The starting design was a 66-residue helical minibinder, modelled with its first and third helices against a DUF559 domain-containing protein from Mycobacteriaceae. All structures and outcomes here came from computer prediction rather than laboratory measurement.

Target sequence: MDKLIVGSEAIAAGVLTRHELRQHYDAVFRDVYLPVGADLTAALRAKAAYLWAGREAVVCGVSAAALLGNPYISAERVVELNRQRRNAPKGIVIRGDRLFPDECTIVGDVAVTTPARTIFDIGRRVQTNRAVELTDVLLRDCDATEVDALIARHGGARGLRRLQNVLFLADPGAESVQETRLRLCLVGAGLPRPETQIELRGTGGRLVRLDMGWRAERLAAEFDGAQHWGDSAQHRRDIERQEFIAAMGWKLIRVSRDQLANDPGAVVARVRSAYRARAQAA

Starting design: SESFEQKKERSRRRIERPGRGGSPRARRLARYYLRQLSRADDLHDVAYVFLEFLHRNRRLQRRLRR

Here is the predicted structure of the unmutated complex.
Amino acid sequence: MDKLIVGSEAIAAGVLTRHELRQHYDAVFRDVYLPVGADLTAALRAKAAYLWAGREAVVCGVSAAALLGNPYISAERVVELNRQRRNAPKGIVIRGDRLFPDECTIVGDVAVTTPARTIFDIGRRVQTNRAVELTDVLLRDCDATEVDALIARHGGARGLRRLQNVLFLADPGAESVQETRLRLCLVGAGLPRPETQIELRGTGGRLVRLDMGWRAERLAAEFDGAQHWGDSAQHRRDIERQEFIAAMGWKLIRVSRDQLANDPGAVVARVRSAYRARAQAA
Amino acid sequence: SESFEQKKERSRRRIERPGRGGSPRARRLARYYLRQLSRADDLHDVAYVFLEFLHRNRRLQRRLRR
């Protein structure tokens, strides 16, 4: 069940007393409560802010991405609400932008911007790499042409050049935030843009999908999450997959979470060296 | 003070009461929340289910009056 209660509503309805609220709940915002011990997610914090606003706002920006299903958003992030009344407590930012009815939707009884409007807001305001990470996910639920239509509709909006750059860099073929981070790391270092989700088909009908790579160079780069799932059957399948890729003439460069987070320069150097070698041989 | 079981039973009666619209949609809404209430395991579940019923029923009654 959803974990949030509006305290004054619960008291007025006679289902909770003030004593029960004090004993069993923590406030997220004034008059908005979460049961003690419950996990406050980014999506729940966004809903809490919506309830704080008396359900008279639209959740937007990064908070909207959380409500739309993005699991990679910090629960401590400031919530963005769109409404006319500008006052807000710590932890809530009010946006006063024009929103048309077709730019809003409902998720779990919460008014929220559509995936396309959420991209439009994020791409104009959020640091480019982070905006691309969020946009890659949101583009699973809308088409970039819908965002182009919003650009045309809102021609005077601040940050449209930044948004256009985000849309240029975005690729919904990324299946995790780490794949997006790896792609942006390589592109930001000046490598040609890789193709995502490359399929390799063997003569026996076997199919393998690569996170990203360059077909002419037969070079792939992958984020390696599999090393965190260590059973012996999984490890064996991983070895067989690598042998298949090599047999197809491809070089696979695998990048761990630690390498990408702590030594991105070395990741780039490994991939650039392989790219140059294979481009010369091709 | 009211026990969990007493709150649960009182909330059940308040969802069932005959005066809350009577339309097929209002009865379907009540049945849905009675099912959710039957699954309630603690004070919070009861409070949440009943409050959600109130909000959904208020929206439904507004639409029916148009």
């Amino acid at each position: 069940m959803d974990k949030l209660i509006v305290g004054s509503e619960a008291i007025a309805a006679g289902v909770l007393t003030r004593h029960e609220l004090r004993q069993h709940y923590d406030a997220v915002f004034r008059d908005v409560y979460l049961p003690v011990g419950a996990d406050l997610t980014a999506a729940l914090r966004a809903k809490a802010a919506y309830l704080w606003a008396g359900r008279e706002a639209v959740v937007c920006g990064v908070s909207a991405a959380a409500l739309l299903g993005n699991p990679y958003i910090s629960a401590e992030r400031v919530v963005e609400l769109n409404r006319q009344r500008r006052n807000a407590p710590k932890g809530i930012v009010i946006r006063g932008d024009r929103l048309f009815p077709d730019e809003c939707t409902i998720v779990g009884d919460v008014a929220v911007t559509t995936p396309a409007r959420t991209i439009f807001d994020i791409g104009r305001r959020v640091q480019t790499n982070r905006a691309v990470e969020l946009t890659d996910v949101l583009l699973r639920d809308c088409d970039a042409t819908e965002v182009d239509a919003l650009i045309a509709r809102h021609g005077g909006a601040r940050g449209l050049r930044r948004l256009q750059n985000v849309l240029f860099l975005a690729d919904p073929g990324a299946e995790s935030v780490q794949e997006t981070r790896l792609r942006l790391c390589l592109v930001g270092a000046g490598l040609p843009r890789p193709e995502t989700q490359i399929e390799l088909r063997g003569t026996g009908g076997r199919l393998v999908r690569l996170d990203m790579g360059w077909r002419a160079e037969r070079l792939a780069a992958e984020f390696d999450g599999a090393q965190h799932w260590g059973d012996s059957a999984q490890h064996r399948r991983d070895i067989e997959r690598q042998e298949f890729i090599a047999a197809m003439g491809w070089k696979l460069i695998r990048v761990s979470r630690d390498q990408l987070a702590n030594d991105p320069g070395a990741v780039v150097a490994r991939v650039r060296s392989a790219y140059r070698a294979r481009a010369q041989a091709a | 003070s009211e026990s969990f079981e007493q709150k649960k039973e009182r909330s059940r009666r308040r969802i069932e009461r005959p005066g809350r619209g009577g339309s097929p949609r209002a009865r379907r809404l009540a049945r849905y929340y009675l099912r959710q209430l039957s699954r309630a395991d603690d004070l919070h579940d009861v409070a949440y289910v009943f409050l959600e019923f109130l909000h959904r029923n208020r929206r439904l009654q507004r639409r029916l009056r148009r």

On binder helix 1, Lys7, Arg10 and Arg14 hydrogen-bonded to the backbone of target Val15, Gly14 and Ala13, respectively, and Lys7 also paired with target Glu20. On helix 3, Leu43, Ala47, Phe50 and Leu51 covered a hydrophobic patch around target Ile5, Val15 and Leu16, while Tyr48 met the target's N-terminus. Farther along, binder Glu52 and Arg59 lay near target Asp109. Each variant made replacements in the best design so far.

With p.His44Met + p.Arg59Tyr, computed binding went down sharply. His44 had nestled among target Lys3, Ile5, Tyr25 and Pro35, hydrogen-bonding to Tyr25, and Arg59 had formed a salt bridge with target Asp109. Both polar interactions may have mattered, but the variant could not be placed reliably, leaving its contacts unknown.

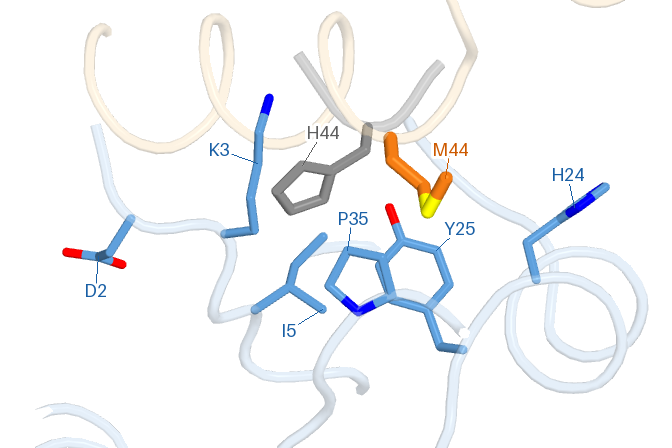
Binder p.His44Met (old side chain gray, new orange) with target Asp2, Lys3, Ile5, His24, Tyr25 and Pro35 (blue). Here and below, any dashes link polar atoms that lie close in one sampled model; the text counts only contacts that most of the models share.

The variant p.Lys7Arg + p.Ala47Val + p.Arg56His was predicted to bind better and became the best design so far. Arg7 preserved the lysine's interactions. Val47 added target Ile5 to the alanine's contacts with Val15 and Leu16, plausibly filling the hydrophobic patch more fully. His56 hydrogen-bonded to target Asp109, which the arginine had only grazed. The individual contributions could not be separated.

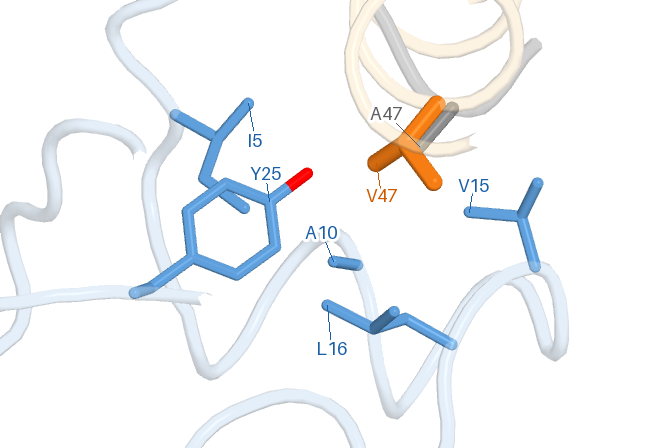
Binder p.Ala47Val with target Ile5, Ala10, Val15, Leu16 and Tyr25.

Introducing p.His44Pro + p.His55Tyr lowered computed binding. In the best design so far, His44 hydrogen-bonded to the backbone of target His24. Proline lost that bond, although it still touched target Tyr25 and Pro35. Binder Tyr55 rested against target Arg55 as the histidine had, making position 44 the likelier cause.

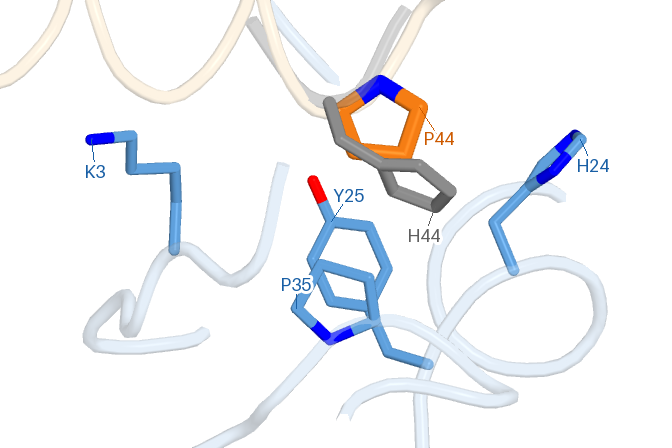
Binder p.His44Pro with target Lys3, His24, Tyr25 and Pro35.

The combination p.Arg10Gly + p.His44Asn + p.Leu51Val was predicted to bind far worse. Gly10 gave up the bond to target Gly14, and Asn44 bonded to target Tyr25 instead of His24. Leu51 had spanned target Ile5, Ala10 and Val15, whereas the shorter valine reached only Ala10. Binder Leu43 also lost its packing, suggesting that the interface had loosened at several points.

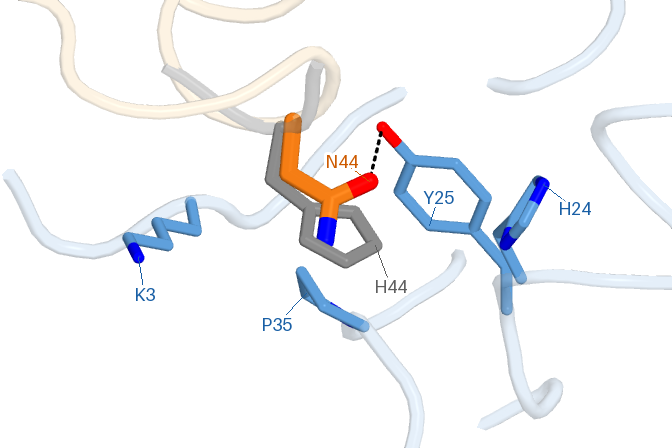
Binder p.His44Asn with target Lys3, His24, Tyr25 and Pro35.

For p.Leu43Ile + p.His44Phe + p.Leu51Ala, computed binding fell steeply. No dependable bound arrangement emerged, so the cause remained uncertain. Phenylalanine could not supply the histidine's hydrogen bond, alanine removed most of a well-packed side chain, and isoleucine altered the shape presented to target Leu16 and His24.

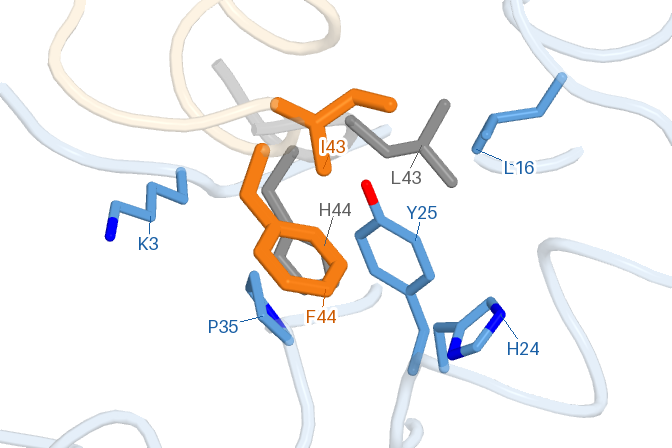
Binder p.Leu43Ile + p.His44Phe with target Lys3, Leu16, His24, Tyr25 and Pro35.

With p.Pro18Met + p.His55Tyr, computed binding went up, and both replacements were carried forward. The larger ring of binder Tyr55 now reached target Asp109 as well as Arg55. Neither residue at position 18 made lasting target contact, although removing proline might have steadied helix 1. Tyr55 had also appeared in a losing variant, so its own benefit was not established.

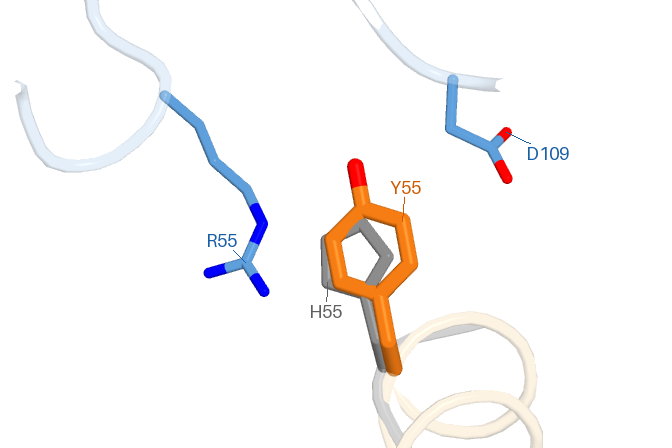
Binder p.His55Tyr with target Arg55 and Asp109.

The pair p.Arg10Gln + p.Leu43Val was predicted to bind worse. Gln10 no longer bonded to the backbone of target Gly14, and Val43 lost the leucine's contacts with target Leu16 and His24. Both side chains were probably too short, and new contacts from binder Asp45 and Val49 to target Met1 did not compensate.

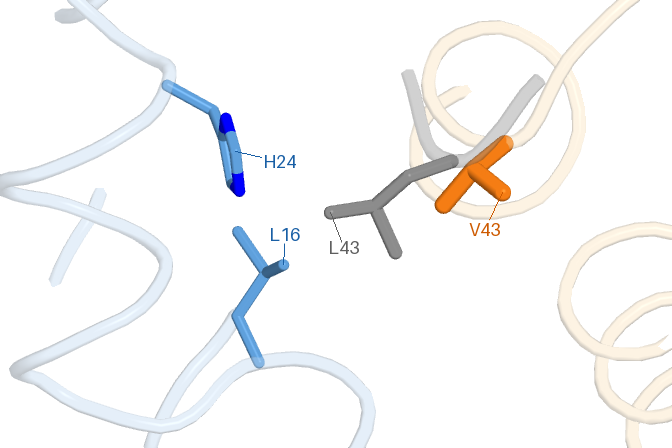
Binder p.Leu43Val with target Leu16 and His24.

After p.Arg7Ile + p.Arg14Asn + p.Asp45Thr, computed binding went down markedly. Ile7 lost both the bond to target Val15 and the salt bridge with Glu20, and Asn14 fell short of target Ala13. Thr45 exchanged a salt bridge with target Lys3 for a hydrogen bond. Helix 1 appeared to need long hydrogen-bond donors to reach the target loop.

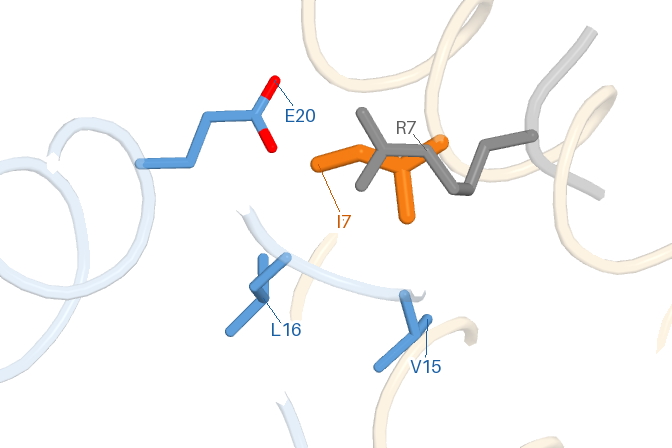
Binder p.Arg7Ile with target Val15, Leu16 and Glu20.

The variant p.Leu43Asn + p.Tyr48Phe + p.Phe50Arg was predicted to bind much worse. Polar Asn43 withdrew from target Leu16 and His24, although Phe48 stayed at the target's N-terminus and Arg50 still touched target Val15. Binder Arg10 and Arg14 both lost their bonds to the target backbone, suggesting that changes on helix 3 could unsettle helix 1.

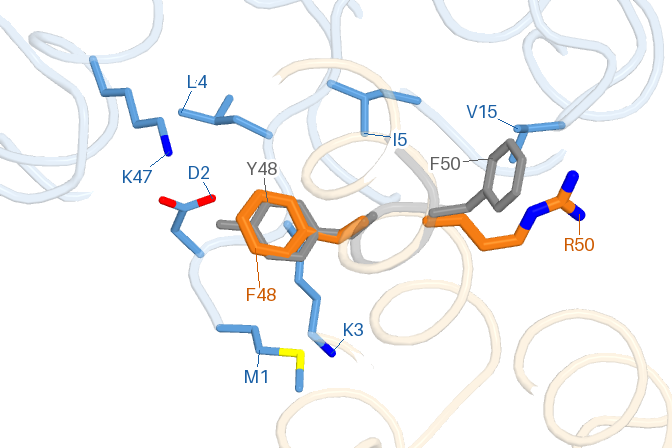
Binder p.Tyr48Phe + p.Phe50Arg with target Met1 to Ile5, Val15 and Lys47.

Combining p.Arg7Thr + p.Val47Ala + p.Tyr48Phe sent computed binding far down. Thr7 merely brushed target Val15 and no longer paired with Glu20, Ala47 lost target Ile5, and Phe48 traded target Met1 for Asp2. The binder shifted, and its His44 lost the bond to target His24. The smaller residues at positions 7 and 47 may have held it less securely.

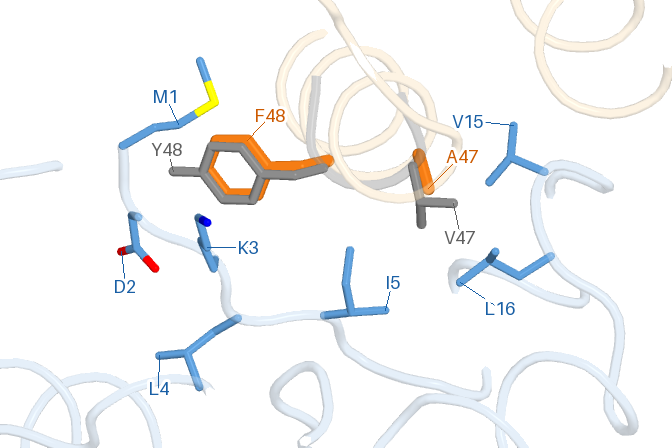
Binder p.Val47Ala + p.Tyr48Phe with target Met1 to Ile5, Val15 and Leu16.

With p.Leu43Val + p.Phe50Tyr, the design was predicted to bind far worse. Val43 again failed to engage the target. Tyr50 maintained contact with target Val15, but binder Arg10, Arg14 and His44 all lost their bonds to the target backbone. The added hydroxyl might have been awkward beside the target loop, though its effect was not isolated.

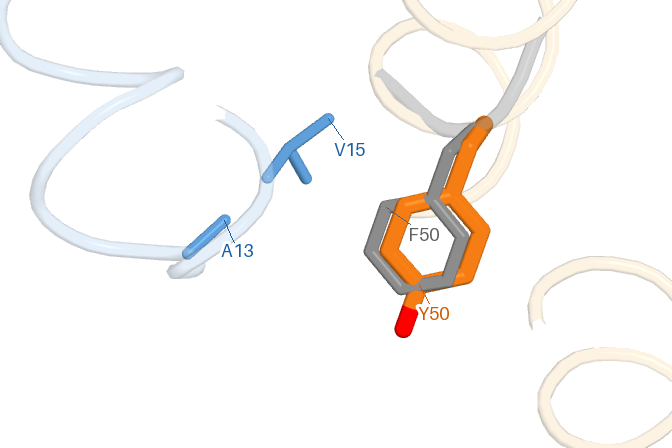
Binder p.Phe50Tyr with target Ala13 and Val15.

The replacements p.Ser11Val + p.Glu52Gln + p.Arg66Gln raised computed binding and were all retained. Glu52 had placed a negative charge beside target Asp109, whereas neutral glutamine hydrogen-bonded to it. Relief of this repulsion was the likeliest explanation, since position 11 only skimmed target Val15 and position 66 had no stable target contact, before or after. The gain came despite binder Asp42 losing target Lys3 and binder Leu51 losing target Val15.

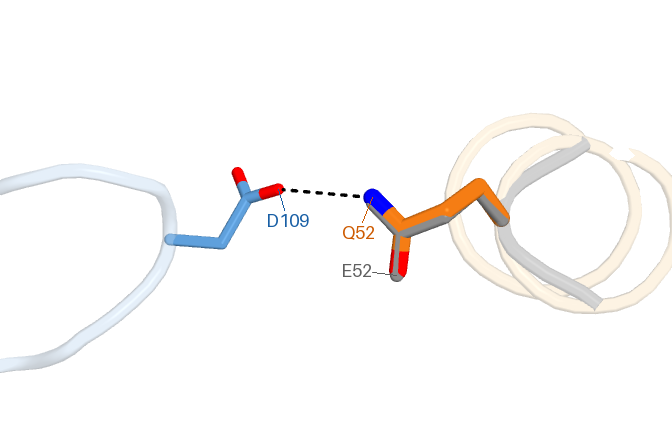
Binder p.Glu52Gln with target Asp109.

For p.Tyr48Lys + p.Phe50Pro + p.His56Lys, computed binding went down. Lys48 gained a salt bridge with target Asp2 and a bond to the backbone of target Leu4, while Lys56 replaced a hydrogen bond to target Asp109 with a salt bridge. However, Lys48 approached the like-charged target Lys47, and Pro50 lost target Ala13. These costs, with the strain expected from proline within a helix, probably outweighed the new pairings.

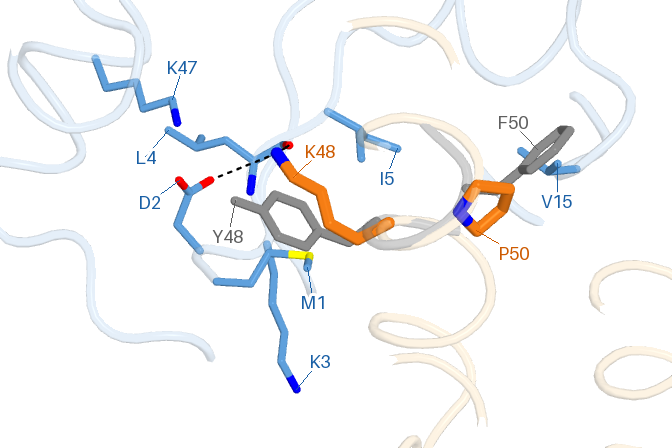
Binder p.Tyr48Lys + p.Phe50Pro with target Met1 to Ile5, Val15 and Lys47.

The variant p.Arg10Lys + p.Phe50Tyr + p.Leu54Pro was predicted to bind much worse. Lys10 kept the charge but lost the bond to target Gly14, while Tyr50 preserved the phenylalanine's contacts. Leu54 had only grazed target Ala13, and proline made no lasting contact. It may have distorted helix 3, because nearby Gln52 and His56 lost their bonds to target Asp109 and binder Tyr55 left target Arg55.

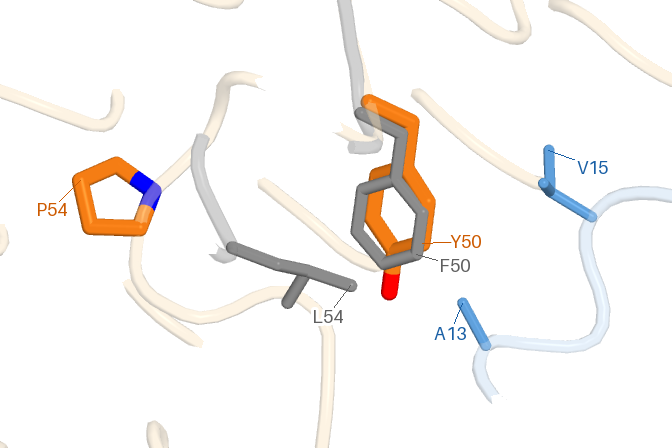
Binder p.Phe50Tyr + p.Leu54Pro with target Ala13 and Val15.

With p.Val11Leu + p.Arg14Asn + p.His56Asn, computed binding declined. Leu11 made fuller contact with target Val15 than valine had, but Asn14 and Asn56 lost the hydrogen bonds to target Ala13 and Asp109, respectively. The extra hydrophobic contact apparently did not make up for them.

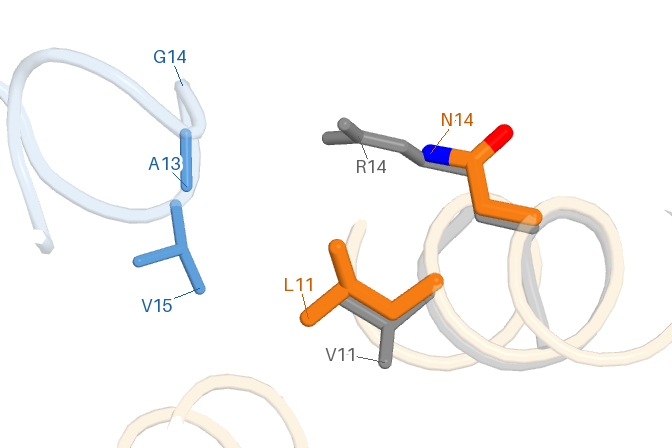
Binder p.Val11Leu + p.Arg14Asn with target Ala13, Gly14 and Val15.

The best design overall carried p.Lys7Arg + p.Ser11Val + p.Pro18Met + p.Ala47Val + p.Glu52Gln + p.His55Tyr + p.Arg56His + p.Arg66Gln. It was predicted to bind far better than the starting design, with a confidently modelled interface.

Final design: SESFEQRKERVRRRIERMGRGGSPRARRLARYYLRQLSRADDLHDVVYVFLQFLYHNRRLQRRLRQ

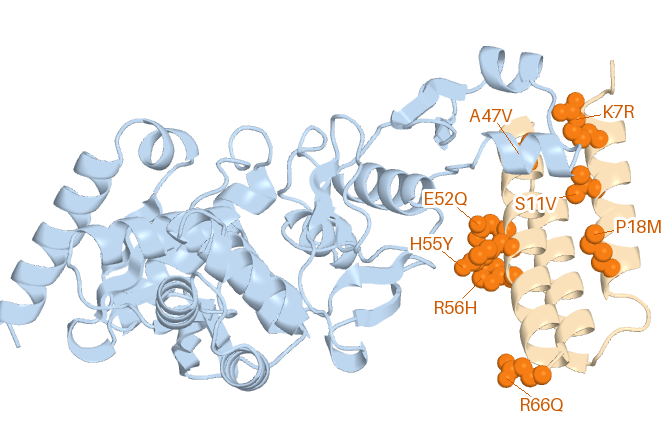
The final complex, with the target pale blue, the binder pale orange and side chains differing from the start as orange spheres.

Although no replacement was tested alone, the predictions favored a consistent pattern. On binder helix 1, they favored arginines at positions 7, 10 and 14 to reach the backbone of target Ala13 to Val15, with Arg7 also pairing with target Glu20. On helix 3, they favored hydrophobic Leu43, Val47, Phe50 and Leu51 over the patch around target Ile5, Val15 and Leu16, a hydrogen-bonding histidine at position 44 beside target His24 and Tyr25, and Asp45 and Tyr48 beside target Lys3. Around target Asp109, they favored binder Gln52 and His56 as hydrogen-bond partners, with aromatic Tyr55 alongside. They disfavored variants that shortened the helix 1 arginines or the hydrophobic anchors, replaced binder His44, brought like charges together, or put proline into helix 3.